Client: The target is a MerR family transcriptional regulator from Verrucomicrobiaceae: MSRSTESLSISPAATGADEIFDLDAAAELSGMHPEMILEFCRAHVVALRHQEDSPQFDNRGIHRLRLIETLRHDRGMSLRSIRFVVELMERLDTAETELRTLRERVR
The starting antibody Fv, numbered sequentially along each chain, is: VH: QVKLVESGGGVVQPGRSLRLSCEASGFTFSDYRMHWVRQAPGKGLEWVAVILALLGTKYYADSVKGRFTISRDNSKNTVFMQMDSLRAEDTAVYYCHRGPYWDKNANDYWGQGTLVTVSS VL: DIQMTQSPSTLSASVGDRVTITCRASQSIRKVLAWYQQKAGKAPKLLIYKASSLQSGVPSRFSGSGSETDFTLTISSLQPDDVATYYCQQDLIHRRTFGQGTKVEIK

Structure prediction before any mutation:
Amino acid sequence: MSRSTESLSISPAATGADEIFDLDAAAELSGMHPEMILEFCRAHVVALRHQEDSPQFDNRGIHRLRLIETLRHDRGMSLRSIRFVVELMERLDTAETELRTLRERVR
Amino acid sequence: QVKLVESGGGVVQPGRSLRLSCEASGFTFSDYRMHWVRQAPGKGLEWVAVILALLGTKYYADSVKGRFTISRDNSKNTVFMQMDSLRAEDTAVYYCHRGPYWDKNANDYWGQGTLVTVSS
Amino acid sequence: DIQMTQSPSTLSASVGDRVTITCRASQSIRKVLAWYQQKAGKAPKLLIYKASSLQSGVPSRFSGSGSETDFTLTISSLQPDDVATYYCQQDLIHRRTFGQGTKVEIK
Repeated sequence: MSRSTESLSISPAATGADEIFDLDAAAELSGMHPEMILEFCRAHVVALRHQEDSPQFDNRGIHRLRLIETLRHDRGMSLRSIRFVVELMERLDTAETELRTLRERVR
Repeated sequence: QVKLVESGGGVVQPGRSLRLSCEASGFTFSDYRMHWVRQAPGKGLEWVAVILALLGTKYYADSVKGRFTISRDNSKNTVFMQMDSLRAEDTAVYYCHRGPYWDKNANDYWGQGTLVTVSS
Repeated sequence: DIQMTQSPSTLSASVGDRVTITCRASQSIRKVLAWYQQKAGKAPKLLIYKASSLQSGVPSRFSGSGSETDFTLTISSLQPDDVATYYCQQDLIHRRTFGQGTKVEIK
């Protein structure tokens, strides 16, 4: 009589997931007050799918919100400094994507 | 030491205007949303207005919308409230309040209040 | 507009009693609720944010619970220093409102 075997499930790192979060979920997952989330969305420093009244976030957006909250609480950074850092991170991500695309086209 | 000092209260007739100021010190003013909260004599608290930190987005209670304007000047660490078309029901102590964004270690702070009396 | 209704309006209890104050919102505010204490002649003081998170420096006999529309502030053992008026406030991104207040007295 065979005994069924059950392997332990290891949670993989979220990669390439298309999971979408609303404002309520973003506030829960980041610990950031919803008003602050909306202000960062309106400042265009959080990469998200935009709807007029209902912002949407992917995993990158949630990670960015958590980073902002960590910098604000744990490092005492001003909101303006955080906005600048996040803007630089967005520019870097864009440049790295373009470089990867160009490299693929050349070889 | 955190400090909020309101000024600009006084006695005025209905229909007139007043401008309240709240000067802040002891913290990075530009990182905090700022509120005005009022309390009529012997009554409860009534939120009046807020101005947010990053973009300066403003929200108002229905009772003052269209008559009151909140603003801030981060270079002077000051929040203002322009109060137009004052009514007797606007009589209250007006508090300046630093509103936390769910800050674990930041205490909320209130000024001492400034009295506005609207009577004929 | 979101109406906040507190109960009771006045509460008399003995030192050491467990005291419960309730607050009901006219529509869901999830957990975006704060509790304030105001002593006579003084400005209010924040006790609880996010419905149940104790603000720094607030005695542990204070606790908050609830979500959506029904919220409770509890004082596990009333002390003379707790004589005050207590207000709930919804802090959602629209128009904020305070409850009408609950005055707590010692018998």
Where is the site?

Consultant: It is largely helical, taking in the target's Asp24 to Ala43 and a second stretch around Arg72 and Leu79. All structures and outcomes here are computed, and none has been measured.

Client: Is tyrosine in place of heavy-chain Asp31, with serine in place of light-chain Leu92, a gain or a loss?

Consultant: A large predicted loss, with no reliable pose. Asp31 in CDR-H1 touches the target's Ser78 and hydrogen-bonds to the Leu79 backbone, while Leu92 only grazes Glu35. A bulky ring may not fit against that backbone, but either edit could be responsible.

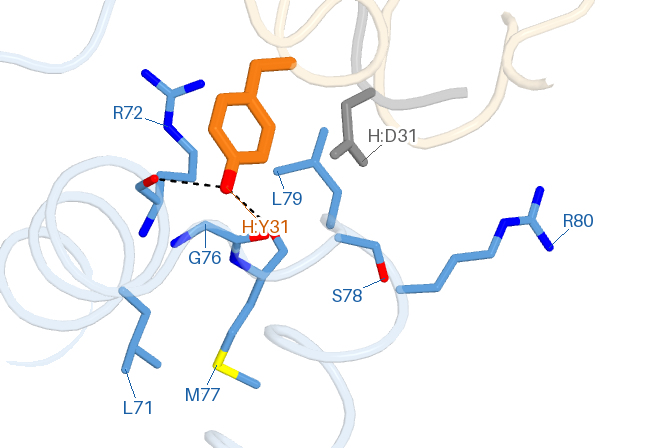
Tyrosine in place of heavy-chain Asp31 near the target's Ser78 and Leu79, with the old side chain gray, the new one orange and target residues blue. The close-ups each come from a single predicted structure, whose polar contacts are dashed; a bond that most other predictions lack is treated as absent in the text.

Client: Tyrosine in place of light-chain Val32: gain, loss or wash?

Consultant: A predicted gain, and this becomes the working design. Valine in CDR-L1 hardly reaches the target's His33, whereas tyrosine rests on Pro34, a good partner for an aromatic ring. Light-chain Lys31 also gains a salt bridge to the target's Glu28, though CDR-H3 gives up some packing.

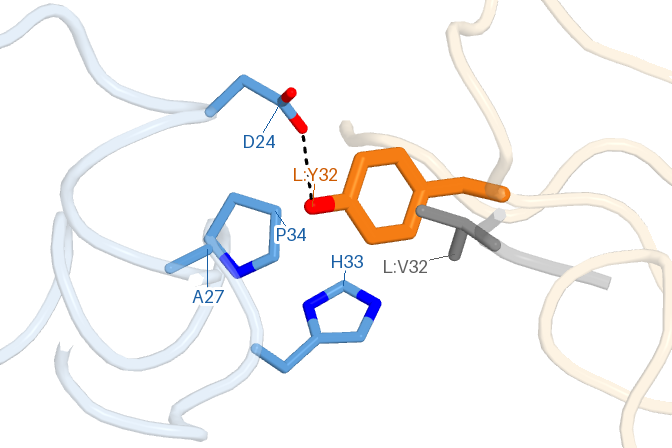
Tyrosine in place of light-chain Val32 near the target's His33 and Pro34.

Client: Does arginine in place of light-chain Tyr32 help or hinder?

Consultant: It hinders badly in the prediction, leaving no convincing pose. A flexible, charged chain is probably a poor substitute for the ring against the target's Pro34.

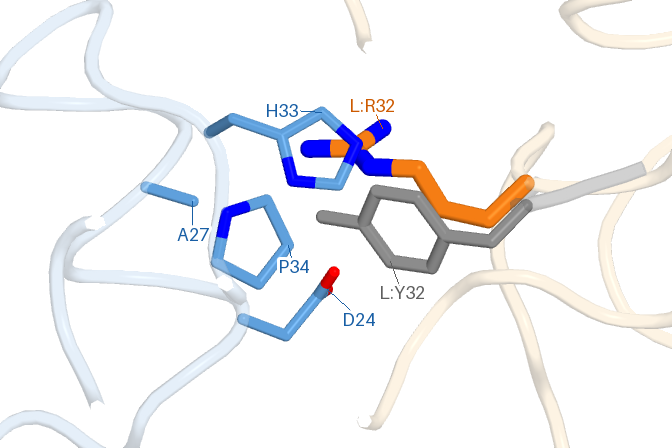
Arginine in place of light-chain Tyr32 near the target's Asp24 and Pro34.

Client: Does tyrosine in place of heavy-chain Asp103, with aspartate in place of heavy-chain Asn105, sacrifice binding strength?

Consultant: No, predicted strength improves, and both edits carry forward. In CDR-H3, Asp103 only skims the target's Arg72 and His73, and Asn105 has no steady contact. Now Tyr103 lies along the target's Gly31, Met32 and His33, bonding backbone to backbone with Gly31, while Asp105 forms a salt bridge with Arg72. Heavy-chain Tyr101 adds a backbone bond to the target's His33. Either edit, or both, may account for the gain.

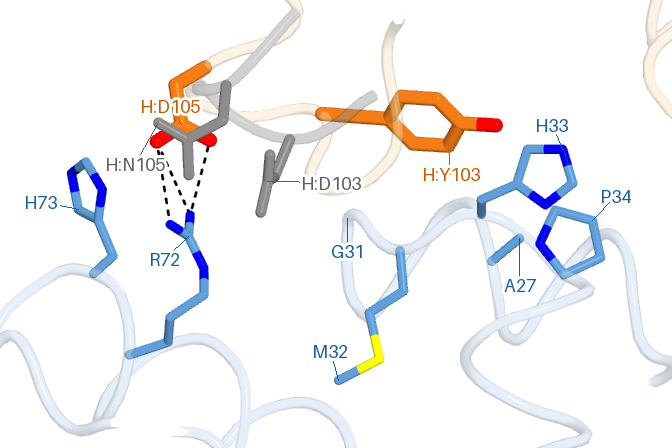
Tyrosine and aspartate in place of heavy-chain Asp103 and Asn105 near the target's Gly31, His33 and Arg72.

Client: Is binding preserved with leucine in place of heavy-chain Tyr103?

Consultant: No, it is predicted to fall. Leucine keeps the backbone bond and packing with the target's Gly31 but loses Met32 and His33. The ring's broad face seems to matter.

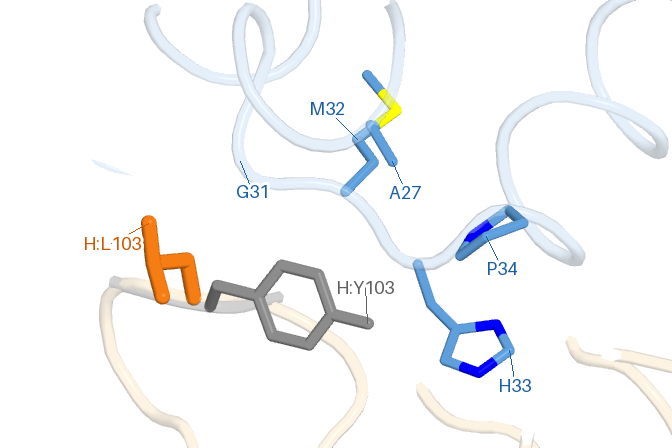
Leucine in place of heavy-chain Tyr103 near the target's Gly31, Met32 and His33.

Client: Is serine in place of heavy-chain Leu54 a gain or a loss?

Consultant: A severe loss in the model, which finds no dependable pose. Leu54 in CDR-H2 nestles among the target's Met36, Phe40 and Leu79, and its backbone bonds to Glu39. Small, polar serine presumably leaves that greasy patch unfilled.

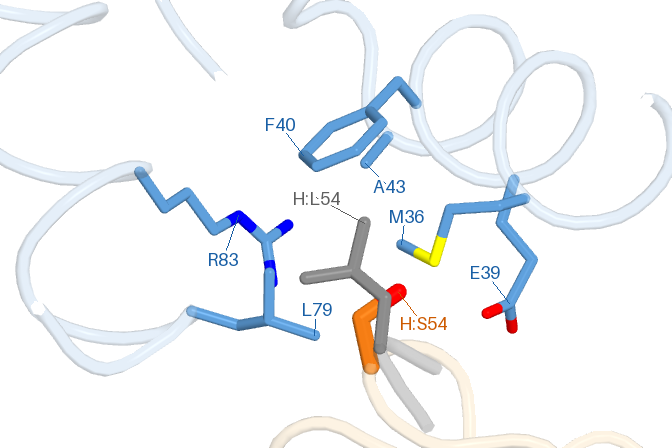
Serine in place of heavy-chain Leu54, overlaid on the earlier pose, near the target's Met36, Phe40 and Leu79.

Client: Phenylalanine in place of heavy-chain Leu52, with threonine in place of heavy-chain Leu55: gain, loss or wash?

Consultant: A predicted loss. Phenylalanine meets the target's Glu35 and Glu39 as leucine does. Threonine keeps the contacts with Glu39 and Arg42, adds a hydrogen bond to Glu39 and reaches Ala43. Heavy-chain Tyr101 does lose its packing on the target's His33, but the contacts don't clearly explain the decline.

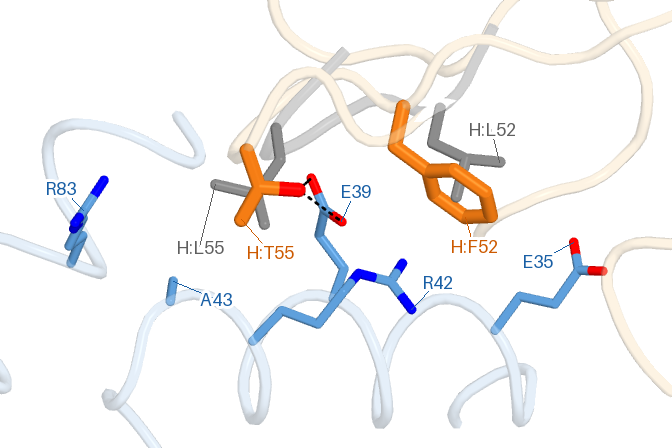
Phenylalanine and threonine in place of heavy-chain Leu52 and Leu55 near the target's Glu35, Glu39 and Arg42.

Client: What is your verdict on methionine in place of heavy-chain Ala53?

Consultant: A major hindrance, as modelled. Alanine scarcely touches the target's Glu39 and Leu79. Methionine reaches Met36 and Leu79, but heavy-chain Leu54 loses its backbone bond to the target's Glu39. The extra bulk probably pushes the loop out of position.

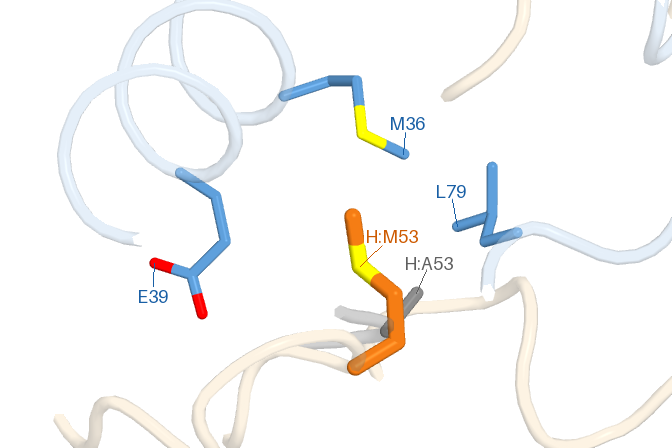
Methionine in place of heavy-chain Ala53 near the target's Met36, Glu39 and Leu79.

Client: Does alanine in place of heavy-chain Tyr59, with glycine in place of light-chain Arg96, cost strength?

Consultant: No, predicted strength is about the same, and the working design stays. Tyr59 only brushes the target's Glu35, while Arg96 in CDR-L3 forms a salt bridge with it, and neither replacement keeps a steady contact. That bridge looks dispensable here, perhaps offset by a new bond from the heavy-chain Ala53 backbone to the target's Glu39.

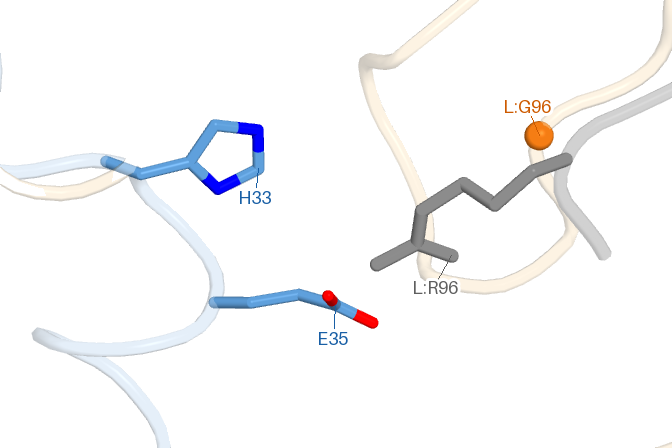
Glycine in place of light-chain Arg96 near the target's His33 and Glu35.

Client: Is binding preserved with leucine in place of heavy-chain Tyr101 and asparagine in place of light-chain Ile93?

Consultant: No, it drops sharply in the prediction, with no trustworthy pose. Tyr101 lies against the target's His33 and Met36 and bonds to the His33 backbone, whereas Ile93 hardly meets Glu35. The missing ring is the likelier cause, though this mutant cannot separate the two.

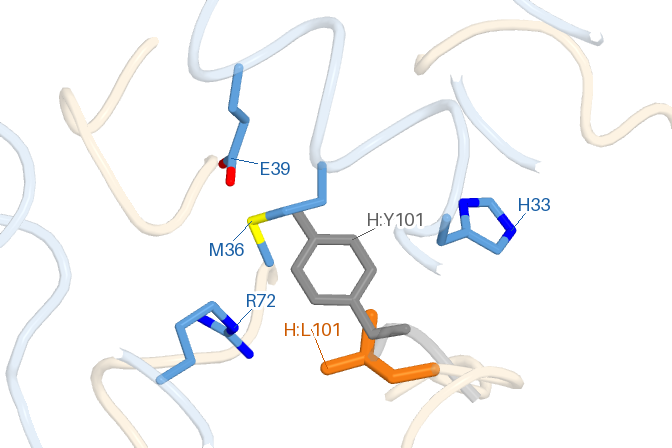
Leucine in place of heavy-chain Tyr101 near the target's His33 and Met36.

Client: Is aspartate in place of heavy-chain Trp102 a gain or a loss?

Consultant: A computed loss. Tryptophan spans the target's Met32, Met36, Phe40, Ile68, Glu69, Arg72 and Leu79. Aspartate forms a salt bridge with Arg72 but sits near the like-charged Glu69, apparently a poor trade for so much nonpolar packing.

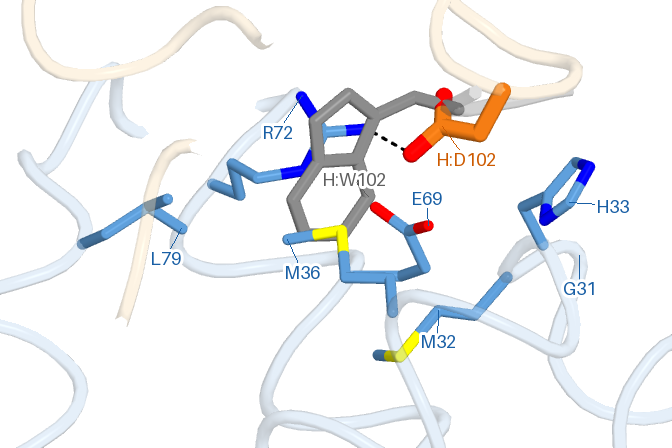
Aspartate in place of heavy-chain Trp102 near the target's Met36, Glu69 and Arg72.

Client: Lysine in place of light-chain Tyr32: gain, loss or wash?

Consultant: A steep predicted loss, without a credible pose. In the current working design, tyrosine touches the target's Pro34 and hydrogen-bonds to Asp24. Lysine might seem suited to that acid, but as with arginine, charge does not appear to make up for the ring.

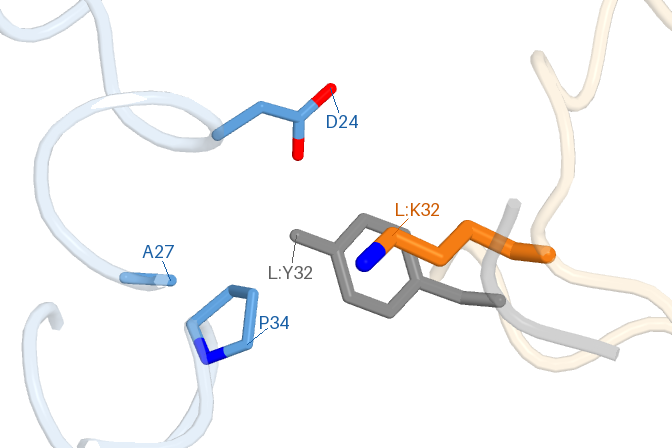
Lysine in place of light-chain Tyr32 near the target's Asp24 and Pro34.

Client: Does phenylalanine in place of heavy-chain Leu52, with lysine in place of heavy-chain Leu54, help or hinder?

Consultant: It is predicted to hinder greatly, and no firm pose emerges. Leu52 lies on the target's Glu35 and Glu39, and Leu54 on Met36, Phe40 and Leu79. The earlier Phe52 mutant keeps its pose, so suspicion falls on putting lysine's charge into that hydrophobic patch.

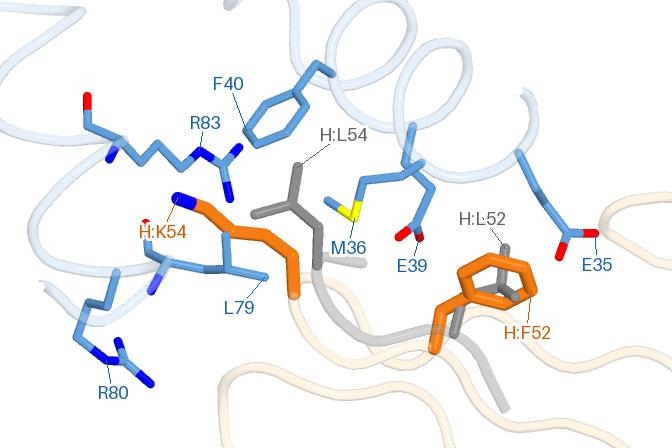
Phenylalanine and lysine in place of heavy-chain Leu52 and Leu54, overlaid on the earlier pose, near the target's Glu35, Phe40 and Leu79.

Client: Does leucine in place of heavy-chain Gly56, with tyrosine in place of light-chain Asp91, sacrifice strength?

Consultant: Yes, heavily, according to the model, which cannot place this mutant with confidence. Gly56 sits just beside the target's Glu39, and the Asp91 backbone bonds to His33. Both edits add bulk, so either could crowd the interface or distort its loop.

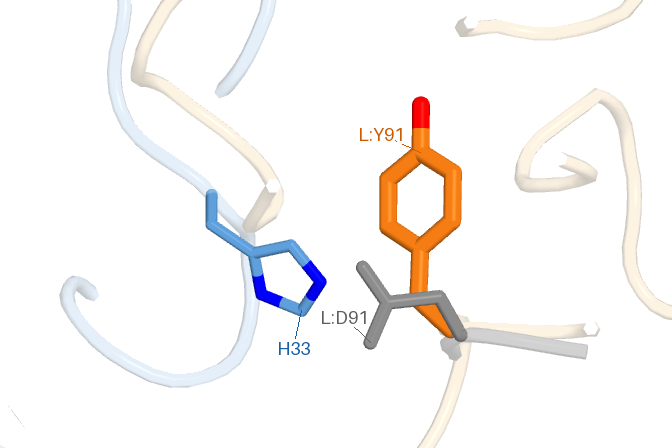
Tyrosine in place of light-chain Asp91, overlaid on the earlier pose, near the target's His33.

Client: Is binding preserved with tyrosine in place of heavy-chain Leu55 and serine in place of light-chain Asp91?

Consultant: No, predicted binding is much reduced and the pose is uncertain. Leu55 rests on the target's Glu39 and Arg42, bonding to Glu39 through its backbone. Asp91 may help position the backbone that meets the target's His33, since both mutants lacking it fare badly, but each has a second edit.

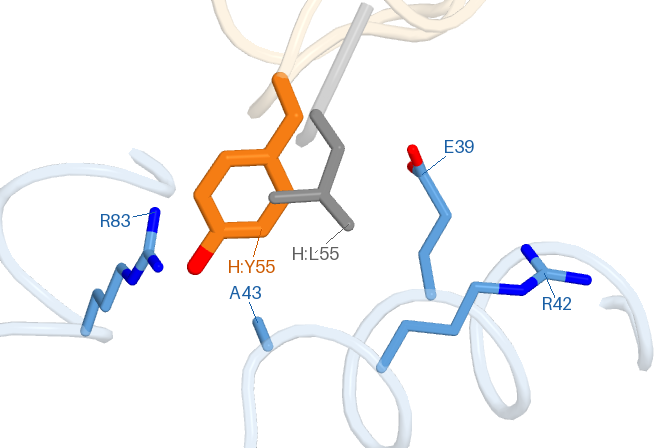
Tyrosine in place of heavy-chain Leu55, overlaid on the earlier pose, near the target's Glu39 and Arg42.

Client: Is asparagine in place of heavy-chain Asp31, with isoleucine in place of heavy-chain Tyr59, a gain or a loss?

Consultant: A predicted gain, and both join the working design. Asp31 touches the target's Arg72 and bonds to the Leu79 backbone. Asparagine bonds to the backbones of both Met77 and Leu79 and lies against Ser78 and Leu79, plausibly because an amide can donate hydrogen bonds as well as accept them. Isoleucine, like tyrosine, only grazes the target's Glu35, though its contribution cannot be excluded.

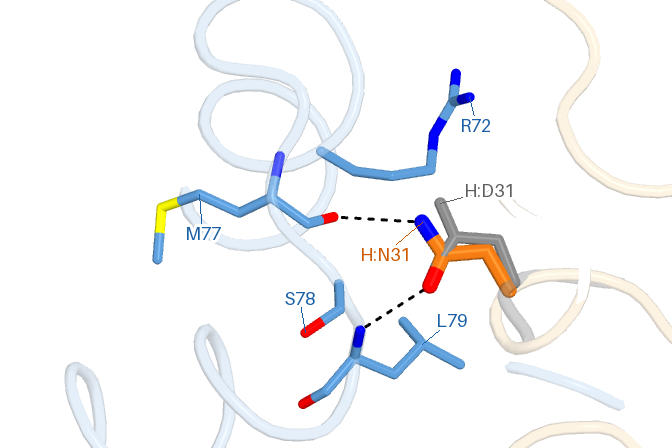
Asparagine in place of heavy-chain Asp31 near the target's Met77, Ser78 and Leu79.

Client: Leucine in place of heavy-chain Asn31, with glycine in place of heavy-chain Leu55: gain, loss or wash?

Consultant: A large computed loss, with no settled pose. Leucine's side chain cannot bond to the target's Met77 and Leu79 backbones, and glycine has no side chain to rest on Glu39 and Arg42. Either could be to blame.

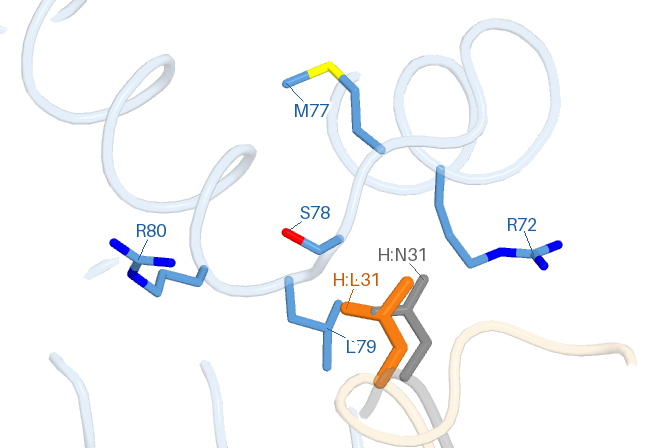
Leucine in place of heavy-chain Asn31, overlaid on the earlier pose, near the target's Met77 and Leu79.

Client: What is your verdict on phenylalanine in place of heavy-chain Tyr103, with arginine in place of light-chain Tyr32?

Consultant: A serious hindrance in the prediction, again lacking a reliable pose. Phenylalanine keeps a ring that could cover the target's Gly31 to His33, but arginine removes the tyrosine serving Asp24 and Pro34. That edit is very damaging alone, so this says little about phenylalanine.

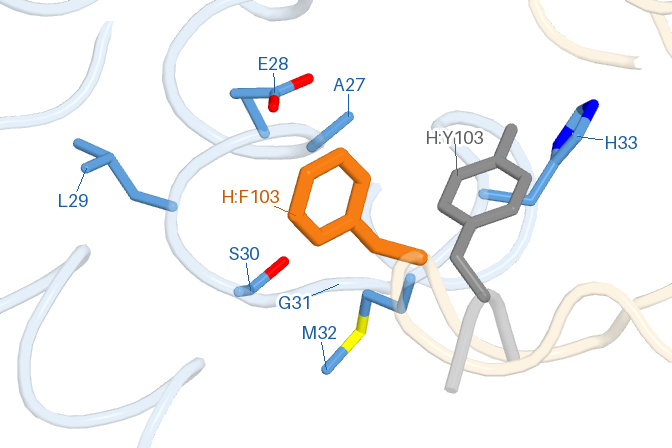
Phenylalanine in place of heavy-chain Tyr103, overlaid on the earlier pose, near the target's Gly31, Met32 and His33.

Client: Which design is best overall?

Consultant: The one with heavy-chain Asn31, Ile59, Tyr103 and Asp105 and light-chain Tyr32. It is predicted to be far better than the start, with a confidently modelled interface: VH: QVKLVESGGGVVQPGRSLRLSCEASGFTFSNYRMHWVRQAPGKGLEWVAVILALLGTKIYADSVKGRFTISRDNSKNTVFMQMDSLRAEDTAVYYCHRGPYWYKDANDYWGQGTLVTVSS VL: DIQMTQSPSTLSASVGDRVTITCRASQSIRKYLAWYQQKAGKAPKLLIYKASSLQSGVPSRFSGSGSETDFTLTISSLQPDDVATYYCQQDLIHRRTFGQGTKVEIK

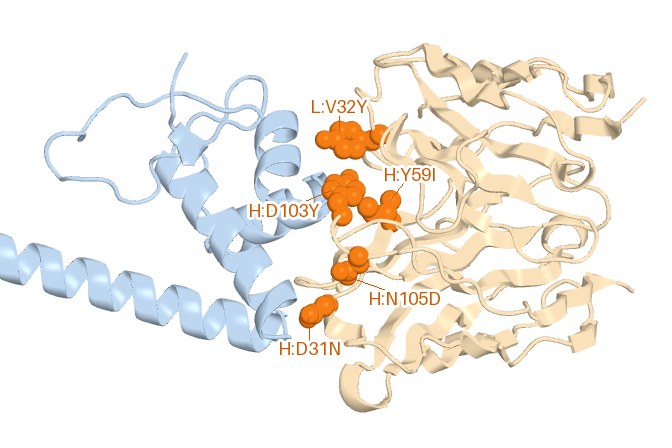
The final complex, with the target pale blue, the binder pale orange and side chains that differ from the start as orange spheres.

Client: What does this target want from a binder?

Consultant: The predictions favor aromatic rings along the target's Gly31 to Met36, supplied by heavy-chain Tyr101, Trp102 and Tyr103 and light-chain Tyr32. They favor hydrophobic heavy-chain Leu54 against the target's Met36, Phe40 and Leu79, with small Ala53 beside it and the CDR-H2 backbone bonded to the target's Glu39. On evidence from paired edits, they also favor a compact polar side chain at heavy-chain 31 for the target's Met77 and Leu79 backbones, an acid at heavy-chain 105 for its Arg72, and keeping light-chain Asp91.

They disfavor trading those rings for charges or leucine, making heavy-chain 54 polar, and enlarging heavy-chain 53. An added contact or salt bridge seems to count for little when it costs the packing and backbone bonds already in place.